# Antibody interface design against a Pop8-like protein

The target was a Ribonucleases P/MRP subunit Pop8-like domain-containing protein from Mucorales, possibly a single domain of it.

Target sequence: MSTTNTSNTKPWFKNLKPIQEWQYLKVKIWSDEELDVNITEVSFRMSIQQALQSIFGQVGASCYVNVLDWNQYRNEGIIKVKQSELTTVWSSMLNHQFLIANKACALDVVSSSAHLISLAQ

Starting antibody Fv: VH: EVQLVQSGAEVKKPGSSVKVSCKASGGTDVITAFSWVRQAPGQGLEWMGGIIIKLRYVNYAQKFQGRVTITADESTSTAYMELSSLRSEDTAVYYCAREGLHSPDKSDVSWGQGTLVTVSS VL: NFMLTQPHSVSESPGKTVTISCTRSSGSISSRDVYWYQQRPGSAPTTVIYRNDEKPSGVPDRFSGSIDSSSNSASLTISGLKTEDEADYYCQSRPFTNRPGVFGGGTKLTVL

Structure prediction before any mutation:
């Protein structure tokens, strides 16, 4: 019963939104200290992959994650994930702690949308 | 706009428990975060804890660890806060606050109307 | 753990500009987004600034937020003060996954 209520089981006869296969997440790398280094897109990708592996092992590592954008000035990126793996990817990032230049960092999801254009603005 | 409606005022005896509800209406975010914040008479705002409903992820302020339980019912978009072993200094207005983690919702924090809990012998 | 320090009170005349500071005691102010809330007497708080400098729909343009890393502080600036701006104002470092939300002590704004 996640986002659907107990309404009728005939979804194609209502003005239903299209079934969304994908979810887009705006993800930020956070630190309690000022980071003196530029975080690259490669480092961002690796931090997500390490989170998946660290928290869920090989099942996590098999999740689809595609980094669509990385803004090094805001330390924010946009990732594309499967709706079916959304909670696995999100939970992995929230529970993963790691170091960049010996400073404690974490991943946080700033916003999410089924539509990429909503995040680009 | 997201609207938050909280349960009504309560008068409790020391040593008892109280459970306050916060029902959200409006908003379309898949992932939302709820926070519980209290304000004793004449005092400032104090963060008690929060929950990310979809992930069932709960975080408590250290001061309240062991006495507070935060839960939610995703099907009704309702968050709950239960505070046990009540003392007179727990007399306060208890607020819920909700942040949608979705860009189209403006990503601001919406506040409930508050619930006065009075703990008196 | 860190604290956010705000002035206890500020006052200013209608039409003037006021700035309310929010200084973080340890760690970087930039490490977390700062939110600002307005609380009128007898009312629930409302959000006037989120993510350091963004405004919710319906908040007047005369409200603005900023971050100053050199002083390790956030600021709420209200220009063109109106009597309805008289309220308590709180800054908050937004809760982070495993880190609690932290409120400043609050600032009472009086418009004379």
């Amino acid at each position: 019963m996640s986002t659907t209520n107990t309404s009728n089981t005939k979804p194609w006869f209502k003005n239903l939104k299209p079934i969304q296969e994908w979810q887009y997440l705006k993800v930020k790398i956070w630190s309690d200290e000022e980071l003196d280094v530029n975080i690259t897109e490669v480092s961002f990708r690796m931090s997500i992959q390490q989170a998946l592996q660290s928290i869920f092992g090989q099942v996590g590592a098999s999740c689809y994650v595609n980094v669509l954008d990385w803004n090094q000035y805001r330390n924010e990126g946009i990732i594309k994930v499967k709706q079916s793996e959304l909670t696995t990817v999100w939970s992995s990032m929230l529970n993963h702690q790691f170091l960049i230049a010996n400073k404690a960092c974490a991943l946080d999801v700033v916003s999410s949308s089924a539509h990429l254009i909503s995040l680009a603005q | 706009e997201v609207q938050l409606v909280q349960s009504g005022a309560e008068v409790k005896k020391p040593g008892s428990s109280v459970k306050v509800s916060c029902k959200a209406s409006g908003g379309t975010d898949v992932i939302t975060a709820f926070s519980w914040v209290r304000q004793a008479p004449g005092q400032g705002l104090e963060w008690m804890g929060g929950i990310i409903i979809k992930l069932r992820y709960v975080n408590y302020a250290q001061k309240f660890q062991g006495r507070v339980t935060i839960t939610a019912d995703e099907s009704t978009s309702t968050a709950y806060m239960e505070l046990s072993s009540l003392r007179s200094e727990d007399t306060a207005v208890y607020y819920c606050a909700r942040e949608g983690l979705h860009s189209p919702d403006k990503s601001d924090v919406s506040w409930g109307q508050g619930t006065l809990v009075t703990v008196s012998s | 753990n860190f604290m956010l320090t705000q002035p206890h009170s500020v006052s200013e005349s209608p039409g003037k500009t006021v700035t309310i500071s929010c200084t973080r005691s340890s760690g970087s102010i930039s490490s977390r987004d700062v939110y600002w809330y307005q609380q009128r007497p007898g009312s629930a708080p409302t959000t006037v600034i989120y993510r350091n400098d963004e405004k919710p729909s319906g908040v007047p343009d005369r409200f603005s937020g900023s971050i100053d890393s050199s002083s390790n502080s956030a600021s709420l600036t209200i220009s063109g003060l109106k009597t309805e701006d008289e309220a308590d104002y709180y800054c908050q470092s937004r809760p982070f996954t495993n880190r609690p939300g932290v409120f400043g002590g609050g600032t009472k704004l009086t418009v004379l």

The site included a helical face bearing target Thr87, Trp90 and Leu94, a strand running through Asp108 and Ser112, and Trp30 with the nearby loop residue Asp32. Numbering is sequential along each chain. All structures and outcomes described here came from computation, not measurement.

## Asp32 and the helical face

The first candidate carried light-chain Ser31Arg/Arg32Ser/Thr97Val. Ser31 had grazed target residues 30–32, Arg32 had formed a salt bridge with target Asp32, and Thr97 had rested on target Leu94. The calculation disfavored it, and no reliable pose emerged. Moving the arginine may have broken the charge pair, though that effect was not isolated.

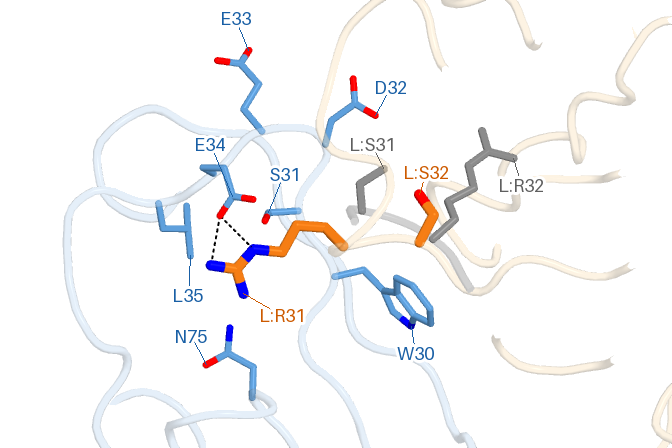
Light-chain Ser31Arg/Arg32Ser near target Trp30 and Asp32, with old side chains gray, new ones orange and target residues blue. Here and below, any dashes link polar atoms that lie close in one sampled model; the text counts only contacts that most of the models share.

Heavy-chain Leu55Phe/Pro104Thr came with light-chain Arg51Leu. Leu55 had packed against target Thr87 and Trp90, Pro104 had lacked a steady partner, and Arg51 had brushed target Val110. This candidate was strongly disfavored and could not be placed with confidence. One possibility is that phenylalanine crowded the helix.

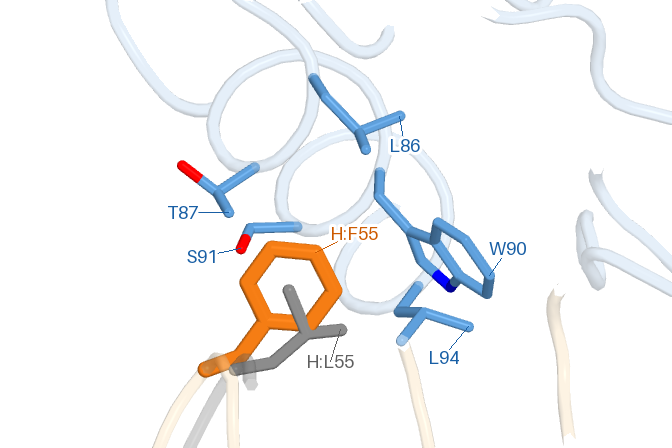
Heavy-chain Leu55Phe, overlaid on the earlier pose beside target Thr87 and Trp90.

## The CDR3 loops and the target strands

Light-chain Phe96Tyr altered a ring lying against target Trp30 and Asp108. The calculation was indifferent, so the starting design stayed. Tyrosine kept both contacts, suggesting that its hydroxyl fitted but added little.

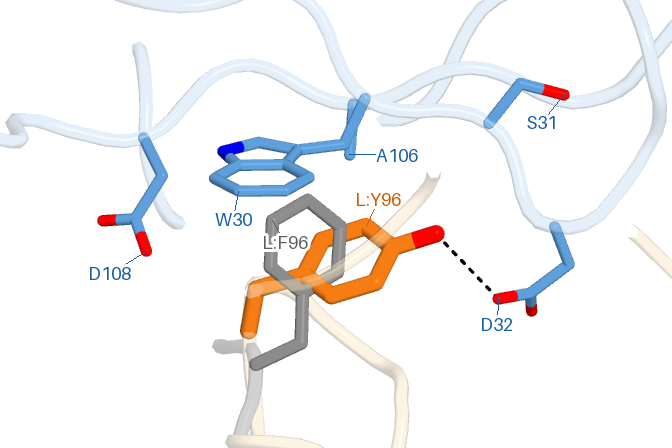
Light-chain Phe96Tyr beside target Trp30 and Asp108.

The next candidate joined heavy-chain Lys54Leu/Leu101Val to light-chain Asp33Leu/Arg99His. Leu101 had contacted target Trp90 and shared a backbone hydrogen bond with target Ser112, while Arg99 had paired with target Asp32. Lys54 had skimmed target Thr87, and Asp33 had made no lasting contact. The calculation strongly disfavored the set and gave no dependable pose. Shortening the leucine and replacing arginine with mostly neutral histidine may have weakened separate parts of the interface.

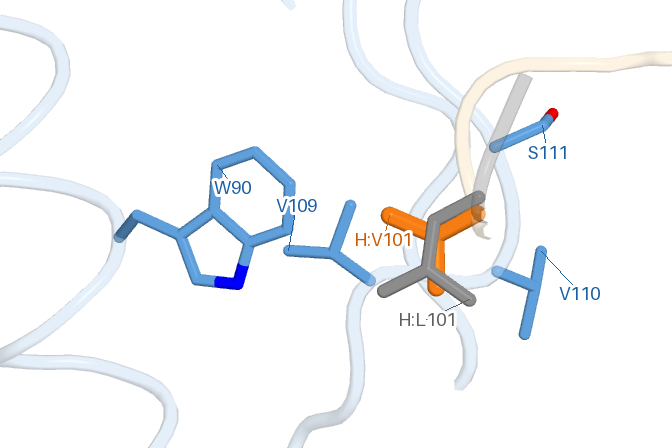
Heavy-chain Leu101Val near target Trp90 and Val110.

Light-chain Asn98Leu changed a CDR-L3 residue in marginal contact with target Leu94. It was favored and became the best design so far. The leucine itself had no stable contact, but the pose shifted: heavy-chain Tyr57 met target Leu94, and light-chain Ser31 and Thr97 gained hydrogen bonds to target Asp32 and Asp108, respectively. Heavy-chain Leu101 lost its packing against target Trp90. The benefit was probably indirect, arising from how the loops sat.

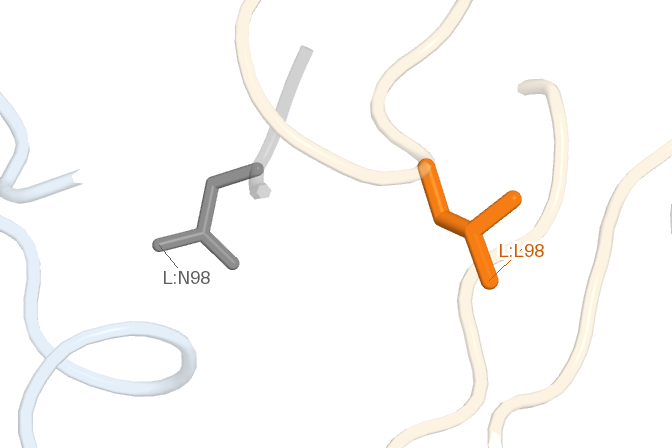
Light-chain Asn98Leu, with the old binder overlaid on the new pose and no target residue close enough to draw.

Heavy-chain Pro104Asp replaced a CDR-H3 proline that now lay against target Ser111. Neither favored nor disfavored, it was set aside. Aspartate touched and hydrogen-bonded to target Ser113, apparently an even trade.

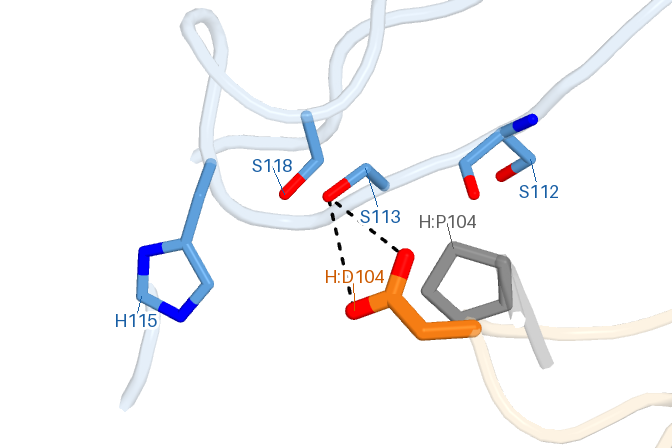
Heavy-chain Pro104Asp near target Ser113 and Ser118, with the old binder overlaid on the new pose.

## Around Trp30 and Trp90

Light-chain Ser31His removed a CDR-L1 serine that had made a backbone hydrogen bond to target Trp30 and another hydrogen bond to Asp32. The calculation showed no preference, and the swap was not kept. Histidine only grazed target Trp30 and Ser31, but heavy-chain Leu101 regained target Trp90, perhaps offsetting the lost bonds.

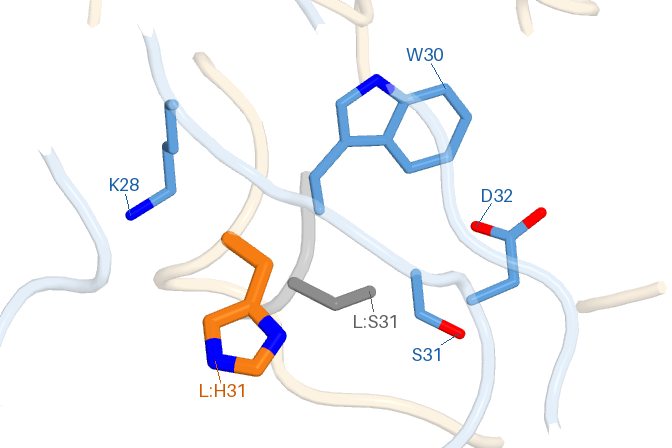
Light-chain Ser31His beside target Trp30, Ser31 and Asp32.

Heavy-chain His102Glu exchanged a residue lightly touching target Gln23, Trp90 and Ser112. The result was about level, leaving the best design so far unchanged. Glutamate merely brushed target Ser112, and heavy-chain Leu101 again recovered target Trp90. Position 102 seemed to contribute little in this pose.

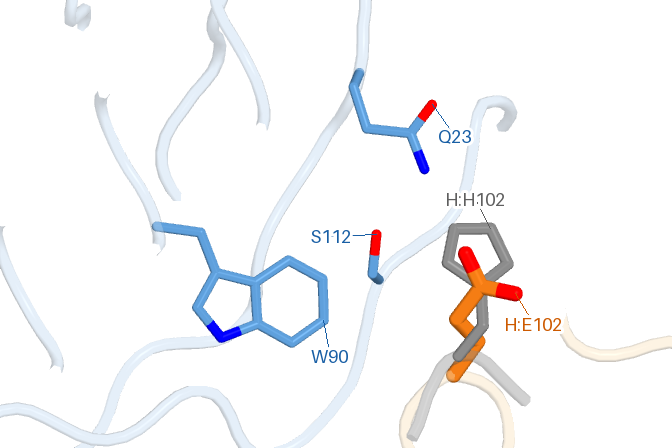
Heavy-chain His102Glu near target Gln23, Trp90 and Ser112.

Heavy-chain His102Asn, at that same loosely engaged position, was combined with light-chain Ser31Met/Phe96Leu/Thr97Trp. Ser31 had bonded to target Trp30 and Asp32, and Phe96 had covered target Trp30, Ala106 and Asp108. Thr97 had touched target Leu94 and hydrogen-bonded to Asp108. The candidate was heavily disfavored, with its placement unresolved. Tryptophan in place of a small hydroxyl-bearing residue was a plausible cause, as was losing the neighboring ring.

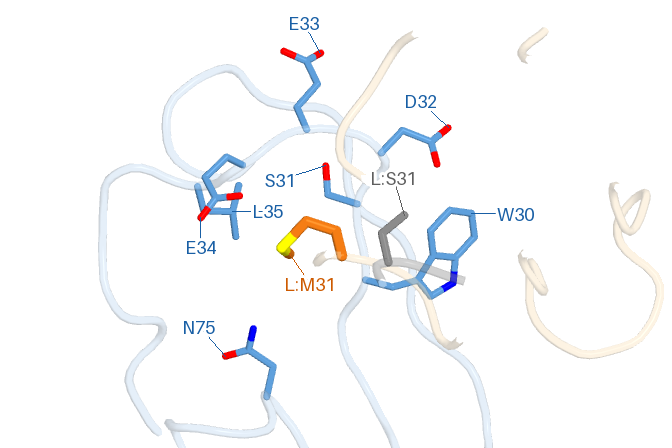
Light-chain Ser31Met near target Trp30, Asp32 and Glu34.

Another candidate paired heavy-chain Leu55Asn with light-chain Arg51Val/Phe96Ile/Arg99Asn. Leu55 had lain against target Thr87, Trp90 and Ser91, and Phe96 against target Trp30, Ala106 and Asp108. Arg51 had just reached target Val110, and Arg99 target Trp30 and Gln97. The calculation strongly disfavored these swaps, yielding no trustworthy pose. A polar amide on the helical face and the loss of the aromatic ring could each have cost nonpolar packing.

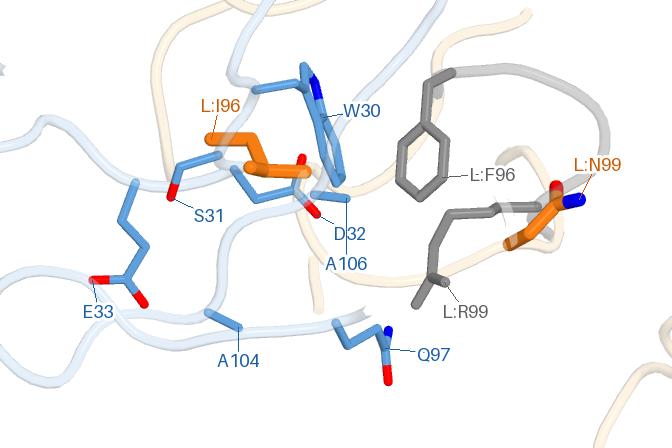
Light-chain Phe96Ile/Arg99Asn, overlaid on the earlier pose near target Trp30, Gln97 and Ala106.

## CDR-H2 and the light-chain loops

Heavy-chain Leu55Met/Arg56Tyr accompanied light-chain Ser28Arg. Leu55 had contacted target Thr87, Trp90 and Ser91, whereas Arg56 had skimmed target Phe56 and Asn95, and Ser28 target Asp32. This combination was disfavored. Methionine retained target Thr87 and Trp90, tyrosine met Thr87, and arginine reached target Glu34. These contacts did not readily explain the decline.

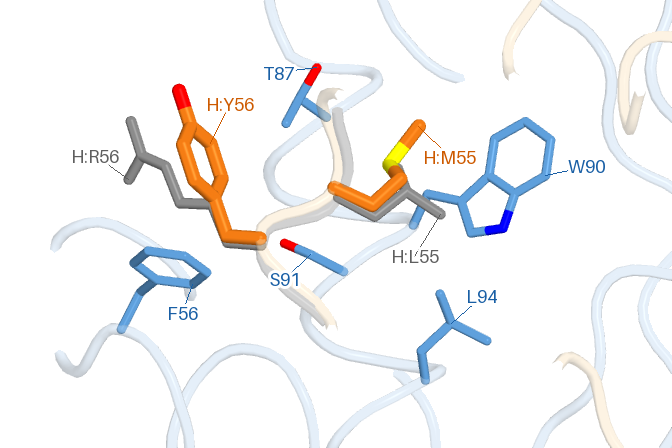
Heavy-chain Leu55Met/Arg56Tyr beside target Phe56, Thr87 and Trp90.

Heavy-chain Ile53Pro/His102Glu was tried with light-chain Ser31Ile. Ile53 had lacked a steady contact, His102 had grazed target Gln23, Trp90 and Ser112, and Ser31 had bonded to target Trp30 and Asp32. The calculation favored the candidate, and all three swaps were carried forward.

Heavy-chain Glu102 and Leu101 now packed against target Trp90, and heavy-chain Lys54 against target Thr87, while the proline remained unengaged. Light-chain Ile31 made only glancing contacts, and light-chain Phe96 lost its packing with target Trp30. Better seating on the helix may have outweighed these losses. Since His102Glu alone had been neutral, the gain likely needed at least one companion swap.

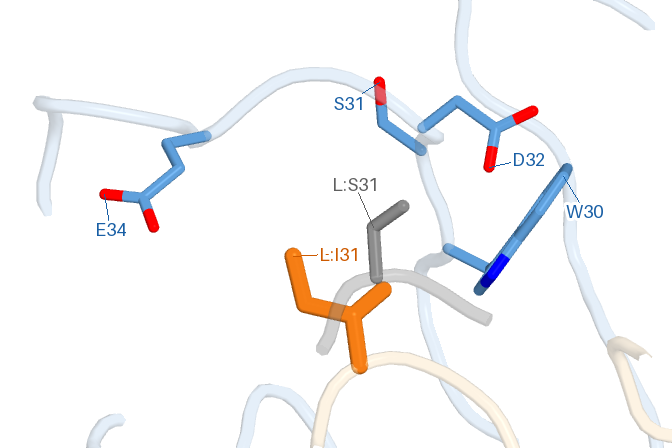
Light-chain Ser31Ile near target Trp30, Asp32 and Glu34.

Heavy-chain Leu55Phe/Tyr57Lys/Glu102Phe came with light-chain Pro95Trp. All the old residues had packed against the target: Leu55 on Thr87 and Trp90, Tyr57 on Leu94, Glu102 on Trp90, and Pro95 on Trp30. The set was strongly disfavored, and no convincing pose was found. The added rings may have overfilled the interface, and lysine may have replaced tyrosine's flat surface poorly.

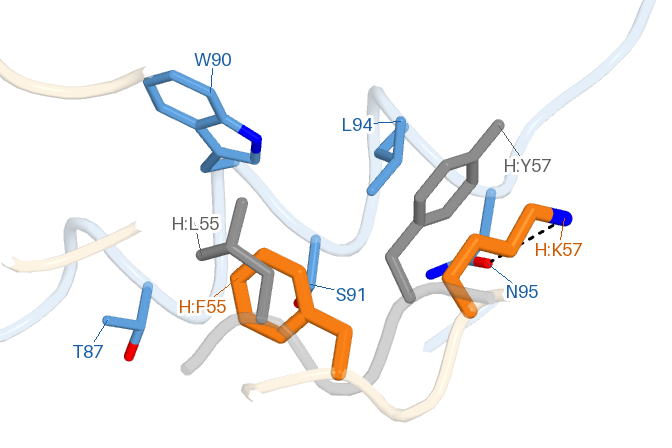
Heavy-chain Leu55Phe/Tyr57Lys beside target Thr87, Trp90 and Leu94.

Heavy-chain Leu55Ile/Pro104Asp was combined with light-chain Ile31Val/Pro95Leu. Leu55 had rested on target Thr87 and Trp90, and Pro95 on target Trp30. Pro104 had brushed target Ser111, Ser112 and Ser118, and Ile31 target Trp30, Ser31 and Glu34. Favored by the calculation, this candidate became the best design so far.

Heavy-chain Ile55 and light-chain Leu95 preserved the old packing in a shifted pose. Heavy-chain Asp104 hydrogen-bonded to target Ser118, while light-chain Val31 touched target Asp32 and made a backbone hydrogen bond to Trp30. In the heavy chain, Lys54 traded packing for a backbone hydrogen bond to target Thr87, Arg56 settled against that threonine, and Ser103 paired its backbone with that of target Ser112. Replacing the prolines may have let the loops adjust, but no single swap could be credited.

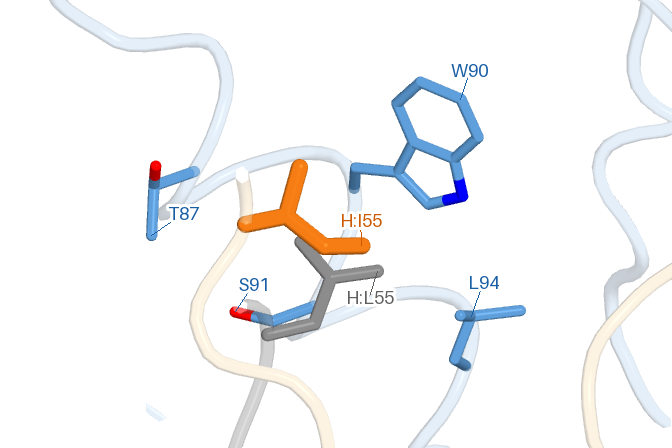
Heavy-chain Leu55Ile beside target Thr87 and Trp90.

## The whole interface

That candidate was the best overall, strongly favored over the start, although its predicted interface was only moderately confident. It carried heavy-chain Ile53Pro/Leu55Ile/His102Glu/Pro104Asp and light-chain Ser31Val/Pro95Leu/Asn98Leu.

Final sequence: VH: EVQLVQSGAEVKKPGSSVKVSCKASGGTDVITAFSWVRQAPGQGLEWMGGIIPKIRYVNYAQKFQGRVTITADESTSTAYMELSSLRSEDTAVYYCAREGLESDDKSDVSWGQGTLVTVSS VL: NFMLTQPHSVSESPGKTVTISCTRSSGSISVRDVYWYQQRPGSAPTTVIYRNDEKPSGVPDRFSGSIDSSSNSASLTISGLKTEDEADYYCQSRLFTLRPGVFGGGTKLTVL

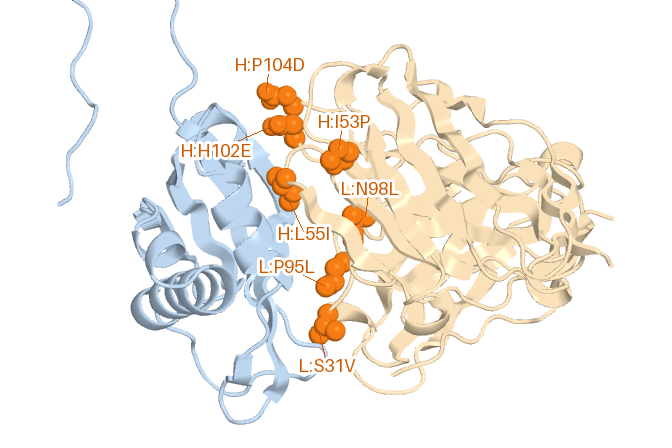
The final complex, with the target pale blue, the binder pale orange and side chains that differ from the start as orange spheres.

On the target's helical face, the predictions favored aliphatic residues at heavy-chain 31, 55 and 101 around target Trp90, with heavy-chain Tyr57 over target Leu94. Near target Ser112 and Ser118, they favored a design with hydrogen bonds from the heavy-chain Ser103 backbone and Asp104, though the aspartate alone had been neutral.

The preferred light chain kept Arg24 and Arg32 against target Asp32 and placed compact Val31 and aliphatic Leu95 by target Trp30. It also retained an aromatic residue at 96, Thr97 bonding to target Asp108, and Arg99 bonding to the target backbone.

The predictions disfavored combinations that put phenylalanine, asparagine or methionine at heavy-chain 55, removed the ring at light-chain 96, or replaced light-chain Arg32, Thr97 or Arg99. Those swaps always came in groups, so each remains a suspected liability.